# Tuning a minibinder against a bacterial phosphohydrolase

The starting design is a small helical binder of 66 residues, set against a metal-dependent phosphohydrolase from Eubacteriales. Every structure and binding outcome here comes from a predictive model, and none has been measured.

Target sequence: MNRDEAYEELKVRLYDKELLRHSLAVEAVMKEFAKYYDADIEMWGLAGLLHDIDSEKAAGDSQKHSLLAAQILENFDIDESIIYCIRAQNDYQKIPRKRKMDKVLYAANHLTKLITYCADRLPDKNISDVTAQTVIENITKSDVQGINFEHIKHYKELNITLLEFVEITLNAMQKAFDNLRI

Starting binder: MDREIREELRRRLKRRGAFEDEDAEKLLEAIEAGDYEAFKEYFPDPAEYRAQKRLYEEVLRERRRR

The two are predicted to dock like this:
Amino acid sequence: MNRDEAYEELKVRLYDKELLRHSLAVEAVMKEFAKYYDADIEMWGLAGLLHDIDSEKAAGDSQKHSLLAAQILENFDIDESIIYCIRAQNDYQKIPRKRKMDKVLYAANHLTKLITYCADRLPDKNISDVTAQTVIENITKSDVQGINFEHIKHYKELNITLLEFVEITLNAMQKAFDNLRI
Amino acid sequence: MDREIREELRRRLKRRGAFEDEDAEKLLEAIEAGDYEAFKEYFPDPAEYRAQKRLYEEVLRERRRR
Repeated sequence: MNRDEAYEELKVRLYDKELLRHSLAVEAVMKEFAKYYDADIEMWGLAGLLHDIDSEKAAGDSQKHSLLAAQILENFDIDESIIYCIRAQNDYQKIPRKRKMDKVLYAANHLTKLITYCADRLPDKNISDVTAQTVIENITKSDVQGINFEHIKHYKELNITLLEFVEITLNAMQKAFDNLRI
Repeated sequence: MDREIREELRRRLKRRGAFEDEDAEKLLEAIEAGDYEAFKEYFPDPAEYRAQKRLYEEVLRERRRR
């Protein structure tokens, strides 16, 4: 399964434009972390792109989420390590995250949601105006529905600072969405 | 396991998911020994074990054909 095939399959299953935008954001973030770690950019990107493919089918059932994604993805020619990575996001699966790819997706997925939240609170909703300082302040001061801040704290397993983690994630999103302004 | 094969497998593991070197070595030891209990410490998933073992066997076949 190449990226174009994965994107078409995602569009068939995600009707909510915000869920699709989130999936595209996490793809961009995962690619930037793959570059940072000198890893397989396409593989990490696919993990990010596909991580929520079951979101509308799961319908808020946190025990089924990621498991339904794995069931969908088993029907395609996709690397088993991507499927494992997606399953490992769900704490109910209780499977270890030993690869940096697994750890990045686990933490950066929710940081991506927080950055989107920060952008939505701006008058123009322009992600280019979001600063790393604002994001860090919200990590320490906020309780936002749908964002698991405990996942974000797992950036510590990546041997990078909080500032580095936020800057890589934010810059990846800003680059991706500045080019897609709607 | 042949040193060249082990280095190729470690390189592929590192390139894909970016393992720490120590974890990659322990994972390779488990695969080489056929020791799923040791493998399970890292990936408690029989499908992942079979996939990694197939990769190992495929690399071994490639090296023998040279």

The binder holds on in two main places. At the end of helix 1, its Arg15, Arg16 and Gly17 form backbone hydrogen bonds with the target's Asp40, Trp44, Lys100 and Met101, and the following loop lies against target residues Lys98 to Lys100. Further along, binder residues Tyr42 to Arg54 reach from the target's Lys98 across a helix bearing Glu80, Ser81, Tyr84 and Arg87.

Each variant is built on the current lead, the best design so far, and compared with it. Mutations always refer to the binder.

## Helices 3 and 4 and the nearby loops

What does Glu48Asp do in helix 4?

Result: It is predicted to weaken binding. Glu48 hydrogen-bonds to the target's Ser81 and forms a salt bridge with its Arg99. Aspartate keeps the charge but may be too short to reach them, and the model cannot place this variant confidently.

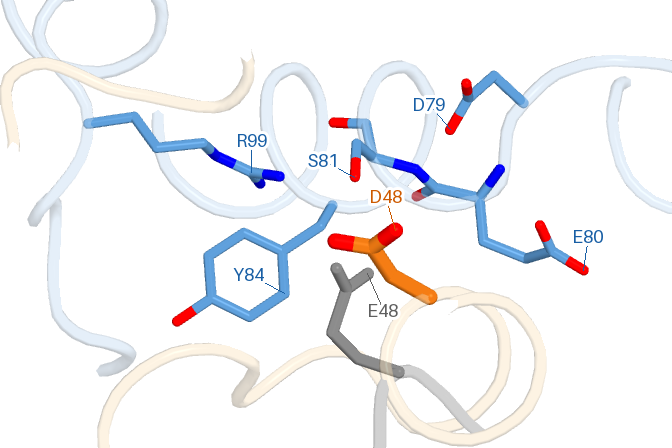
Glu48Asp laid onto the earlier pose, with the old side chain in gray, the new one in orange and target residues, including Ser81 and Arg99, in blue. Dashes in these pictures mark polar contacts in a single prediction; the text follows the consensus of the predictions, so the two can differ.

What about Tyr42Arg in helix 3?

Result: Predicted affinity falls. Tyr42 rests against the target's Lys98, so arginine plausibly puts like charges side by side. No reliable pose emerges to confirm this.

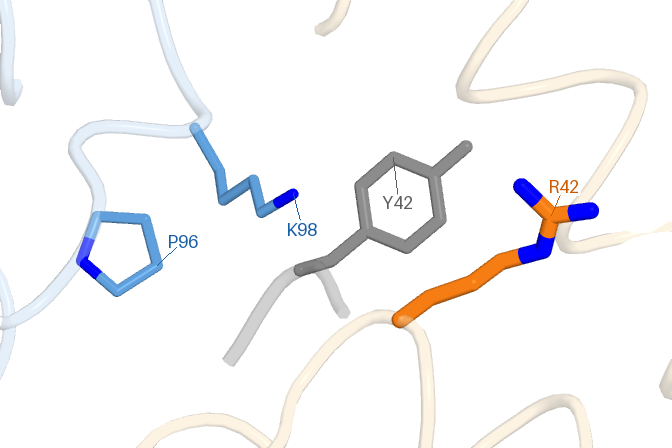
Tyr42Arg beside the target's Pro96 and Lys98.

How does Ala18Val/Tyr42His/Ala51Gln fare?

Result: The trio is predicted to weaken binding. Ala18 nestles against the target's Trp44 and Lys100, Tyr42 meets its Lys98, and Ala51 grazes its Glu80. Branched valine might crowd the first site, but with three mutations and an uncertain pose, the cause stays open.

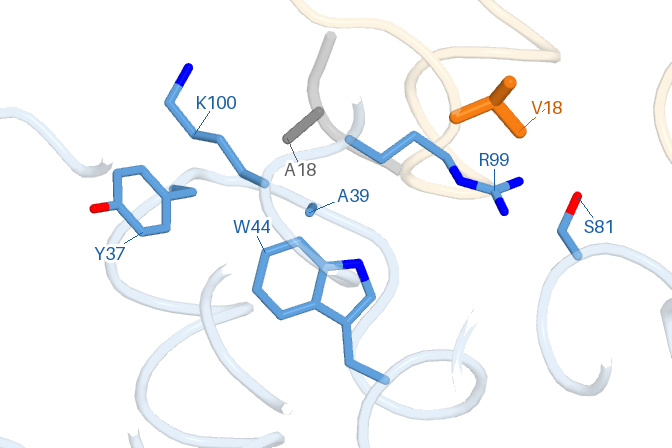
Ala18Val laid onto the earlier pose, near the target's Trp44 and Lys100.

What happens when Tyr42Gly removes the side chain?

Result: Predicted affinity drops, and the binder has no dependable placement. Glycine offers nothing to lay against the target's Lys98, and its flexibility may also loosen helix 3.

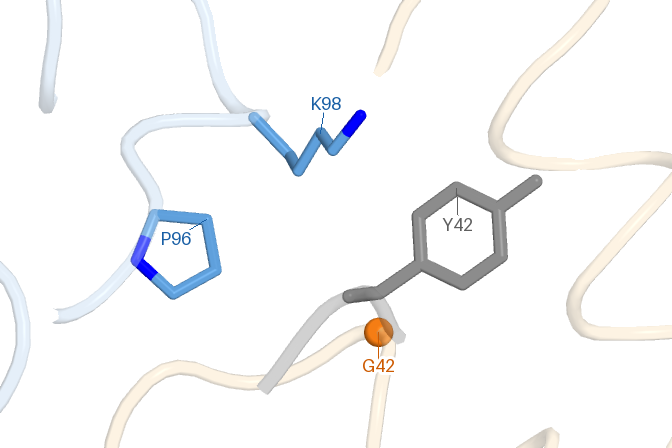
Tyr42Gly laid onto the earlier pose, near the target's Pro96 and Lys98.

What comes of Ala18Asp/Asp45Tyr, in two separate loops?

Result: Binding is predicted to weaken, with no settled pose. Asp45 lies against the target's Tyr84 and forms a salt bridge with its Arg87, which tyrosine cannot replace. Asp18 meanwhile brings a charge to where alanine met the target's Trp44. Either could be costly.

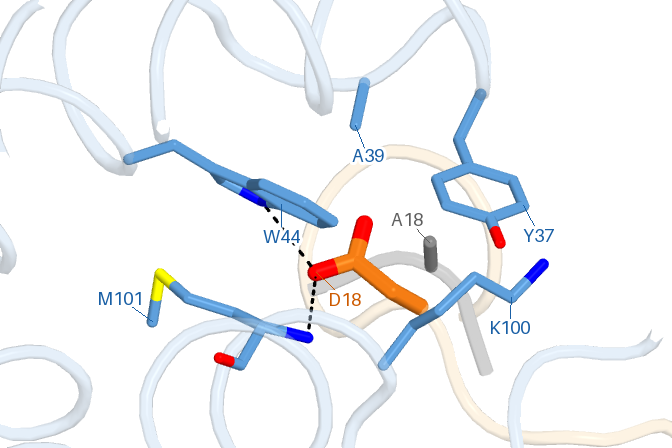
Ala18Asp with the target's Trp44, Lys100 and Met101.

And Glu48Phe, which swaps an acid for an aromatic ring?

Result: It is predicted to strengthen binding, and becomes the current lead. The hydrogen bond and salt bridge give way to packing against the target's Ser81, Tyr84 and Arg99. A broad ring probably covers this surface better than a carboxylate does.

Other contacts shift too. The binder's Asp23 gains a salt bridge with the target's Lys98, and its Gln52 a hydrogen bond to Ser81. Its Phe19 and Phe43 lose their packing with the target's Lys98 and Arg99, respectively.

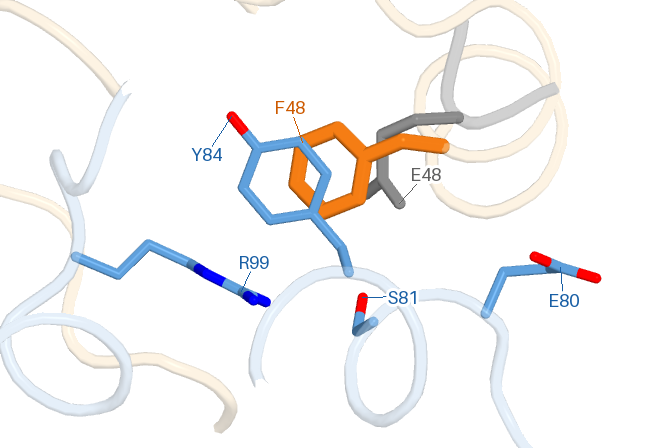
Glu48Phe among the target's Glu80, Ser81, Tyr84 and Arg99.

## The tip of helix 1 and the surrounding contacts

With Phe48 in place, what does Arg16Asn/Tyr42Arg do?

Result: Predicted affinity falls sharply, and the pose becomes uncertain. Arg16 lies along the target's Met43 and pairs with its Asp79, and asparagine may be too short for that site. Yet Tyr42Arg was already unfavorable alone, so Asn16 cannot be singled out.

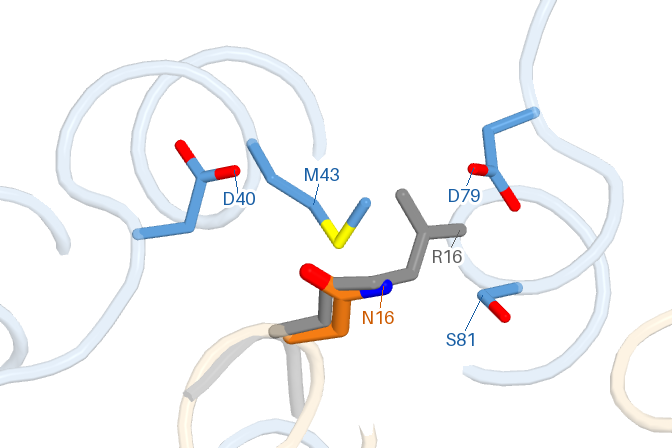
Arg16Asn near the target's Asp40, Met43, Asp79 and Ser81.

How does the interface respond to Gly17Ala/Phe43Leu?

Result: The pair is predicted to weaken binding greatly, leaving no trustworthy pose. Gly17 makes backbone hydrogen bonds with the target's Lys100 and Met101, an approach that may leave no room for a methyl group. Leu43 also removes a ring that rests on the target's Lys98.

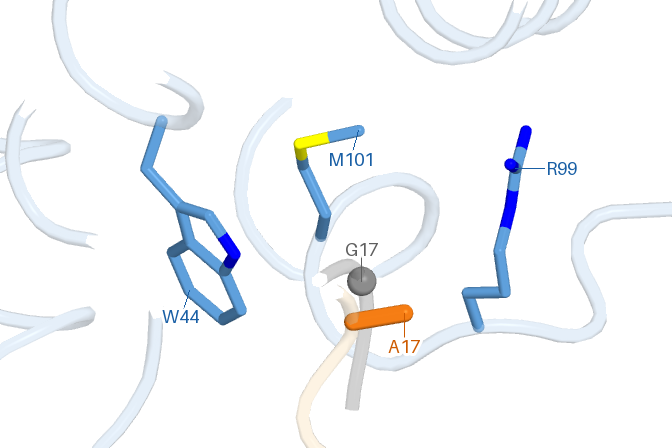
Gly17Ala near the target's Trp44, Arg99 and Met101.

What about Phe19Leu/Glu20Gln/Ala47Glu?

Result: Predicted affinity falls steeply. In the current lead, Phe19 leans on the target's Arg99, Glu20 pairs with its Lys100, and Ala47 touches its Glu80. Neutralizing Glu20 and setting an acid beside Glu80 both look unfavorable, though the variant cannot be placed well enough to tell.

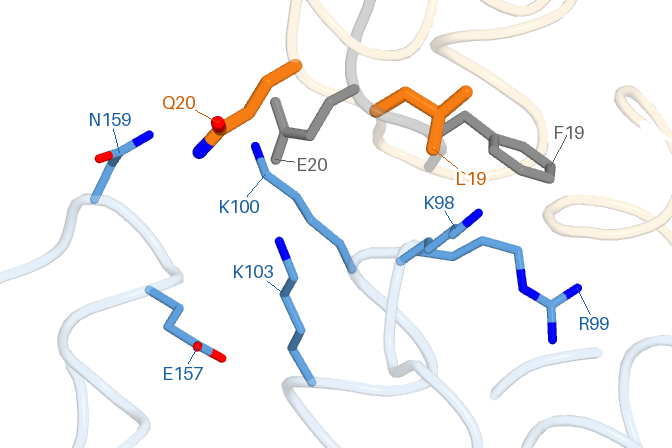
Phe19Leu and Glu20Gln near the target's Lys98, Arg99 and Lys100.

What follows from Ala18Asp/Ala47Met?

Result: A large loss of predicted affinity, again without a firm pose. Ala18 now adds a backbone hydrogen bond with the target's Lys100 to its packing, while Ala47 sits against the target's Glu80. Larger side chains might crowd either spot.

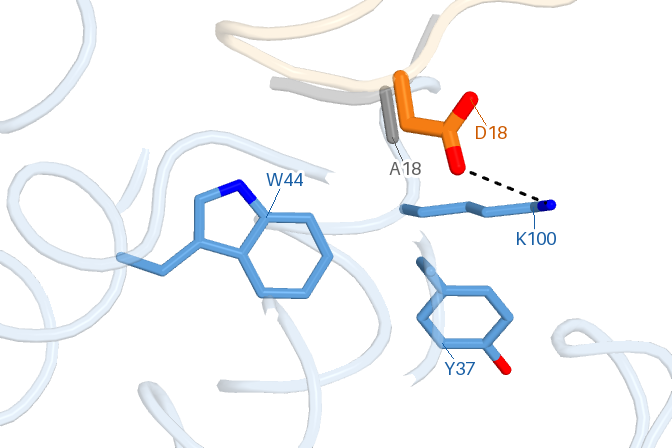
Ala18Asp beside the target's Tyr37, Trp44 and Lys100.

What does reversing a charge with Arg16Glu do?

Result: It is predicted to weaken binding severely. Arg16 forms a salt bridge with the target's Asp79, and the target's Asp40 is also close. The pose is unresolved, but repulsion between acids is a likely explanation.

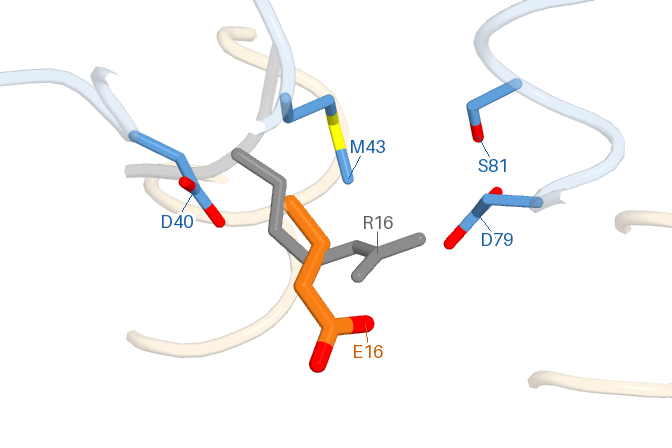
Arg16Glu near the target's Asp40, Met43 and Asp79.

How does Tyr42Gln compare?

Result: Predicted affinity holds about steady, and the current lead stays. In this design Tyr42 only brushes the target's Pro96 and Lys98, and glutamine does the same. Elsewhere, the binder's Arg15 stops packing against the target's Ala39. With Phe48 present, position 42 appears not to need a ring.

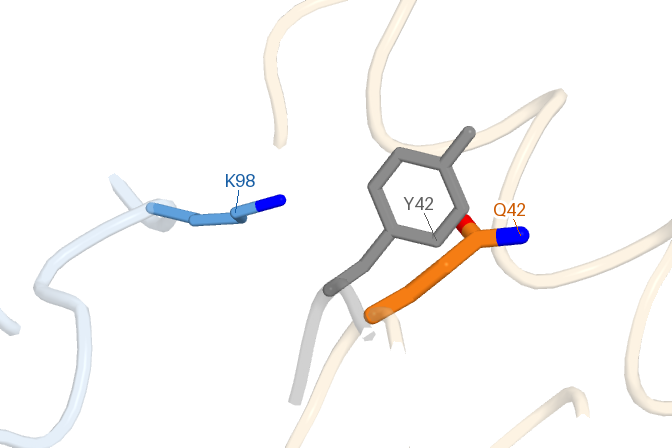
Tyr42Gln beside the target's Lys98.

What if the loop after helix 1 takes Phe19Gln/Glu20His?

Result: Binding is predicted to be much weaker, and the model finds no convincing placement. The mutations remove both the ring against the target's Arg99 and the acid paired with its Lys100. This basic loop probably gets too little from their replacements.

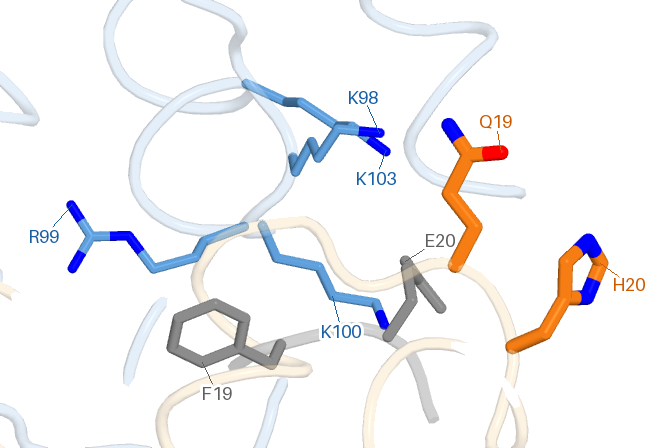
Phe19Gln and Glu20His laid onto the earlier pose, near the target's Lys98, Arg99 and Lys100.

## Helix 4 and the turn out of helix 1

What does Ala51Gly do in helix 4?

Result: Predicted affinity rises, making this the current lead. Both residues merely graze the target's Glu80. The binder's Phe43 regains its packing on the target's Arg99, while its Asp23 and Gln52 lose the contacts they had picked up. These shifts do not clearly explain the gain.

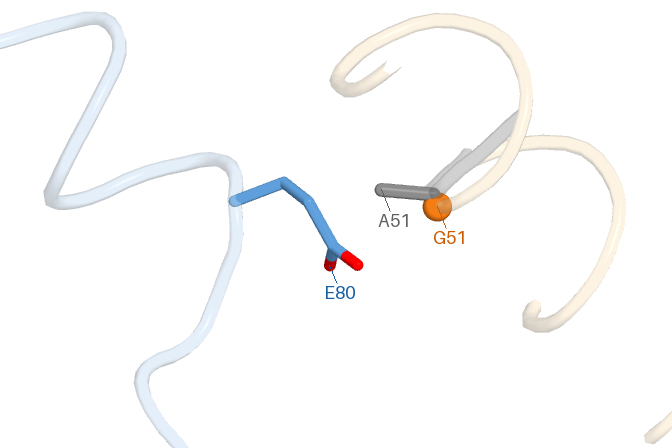
Ala51Gly beside the target's Glu80.

How does Ala18Asp/Phe48Ser fare on this background?

Result: Predicted affinity plunges, and no clear pose remains. Phe48 now covers the target's Glu80, Ser81, Tyr84 and Arg99, far more surface than serine could. Asp18 may also contribute: every variant carrying it has lost ground, though always alongside another mutation.

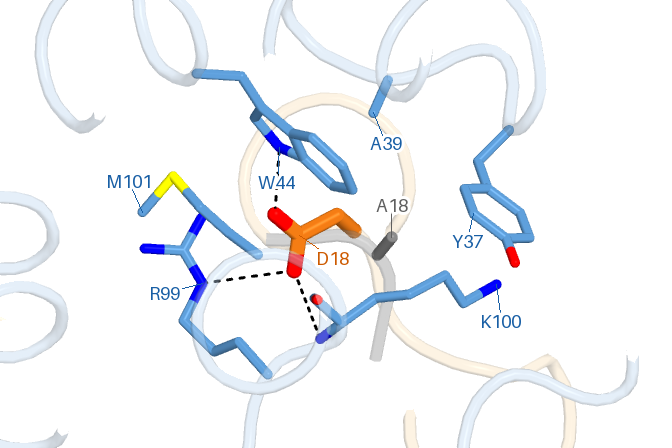
Ala18Asp near the target's Trp44, Arg99 and Lys100.

What about Arg15Val/Ala18Gly/Leu28Ala?

Result: Together they are predicted to strengthen binding, and all three join the current lead. Val15 gives up arginine's hydrogen bond and salt bridge with the target's Asp38, but packs against its Ala39 and Asp40 and keeps the backbone bond to Asp40. Gly18 trades packing on the target's Trp44 and Lys100 for a backbone hydrogen bond with Lys100.

Position 28, in helix 2, has no lasting target contact before or after. Smaller side chains may let the turn sit more snugly, but no single mutation can claim the gain.

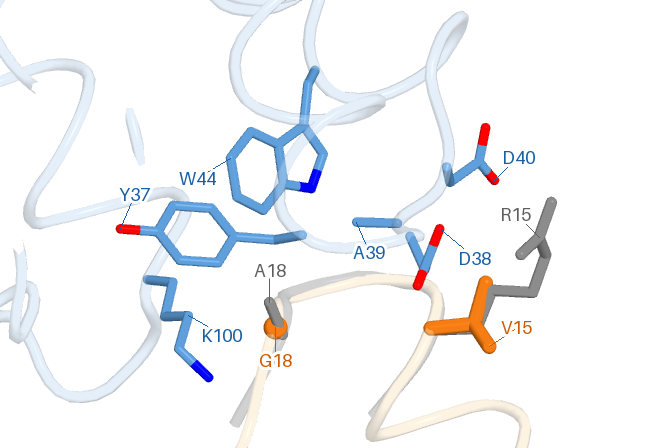
Arg15Val and Ala18Gly with the target's Asp38, Ala39, Asp40, Trp44 and Lys100.

What happens with Arg16Gln/Phe19Met?

Result: Predicted affinity rises, and both mutations are carried forward. Gln16 loses the salt bridge with the target's Asp79, but keeps the Met43 packing and the backbone bond to Trp44, and also touches Ser81. Met19 keeps phenylalanine's contact with the target's Arg99 while giving up Lys98.

The binder's Gly18 adds a hydrogen bond to the target's Lys100, and its Phe48 packs against Glu80 again. The two mutations' effects cannot be separated, but position 16 evidently can do without a positive charge.

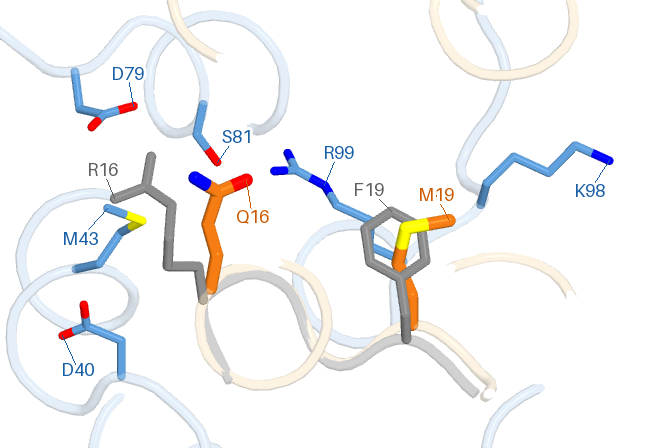
Arg16Gln and Phe19Met with the target's Met43, Asp79, Ser81, Lys98 and Arg99.

## Along helices 2, 3 and 4

What does Glu29Asp/Lys40Leu/Gln52Leu do, with one mutation in each helix?

Result: It is predicted to weaken binding drastically, and the pose is no longer well defined. None of the three original residues steadily touches the target, so direct contacts do not explain the loss. The binder's own fold may be disturbed.

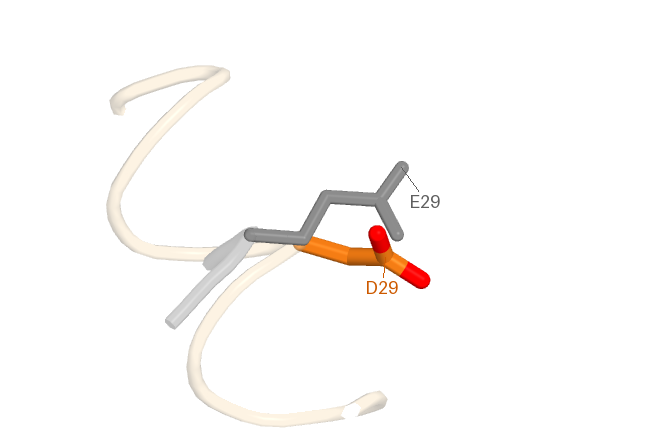
Glu29Asp, with no target residue close enough to be drawn.

## The finished interface

The best design overall carries Arg15Val/Arg16Gln/Ala18Gly/Phe19Met/Leu28Ala/Glu48Phe/Ala51Gly. It is predicted to bind far more strongly than the start, with a confidently modelled interface.

Final binder: MDREIREELRRRLKVQGGMEDEDAEKLAEAIEAGDYEAFKEYFPDPAFYRGQKRLYEEVLRERRRR

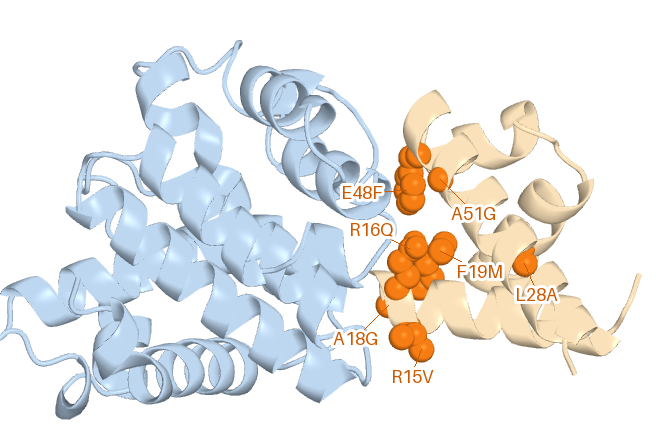
The whole final complex, with the target in pale blue, the binder in pale orange and the side chains that differ from the start as orange spheres.

## What this target wants

The predictions favor a close backbone fit from binder positions 15 to 18, hydrogen-bonded to the target's Asp40, Trp44, Lys100 and Met101. The best combination has a compact hydrophobic residue at 15, neutral glutamine at 16 and glycines at 17 and 18. Next to these, a hydrophobic side chain at 19 rests on the target's Arg99, and an acid at 20 meets its Lys100.

The clearest single preference is for phenylalanine at binder position 48, spread over the target's Glu80, Ser81, Tyr84 and Arg99, with glycine favored nearby at 51. The binder's Phe43 and Pro44 extend the packing around the target's Tyr84. Its Asp45 and Arg54 supply salt bridges to the target's Arg87 and Glu80, though neither was tested alone.

The predictions argue against glutamate at 16, aspartate at 48, and arginine or glycine at 42, where tyrosine or glutamine serves. Larger residues at 17, 18 and 47, serine at 48 and loss of the acid at 20 also look risky, although that evidence comes only from combined mutations.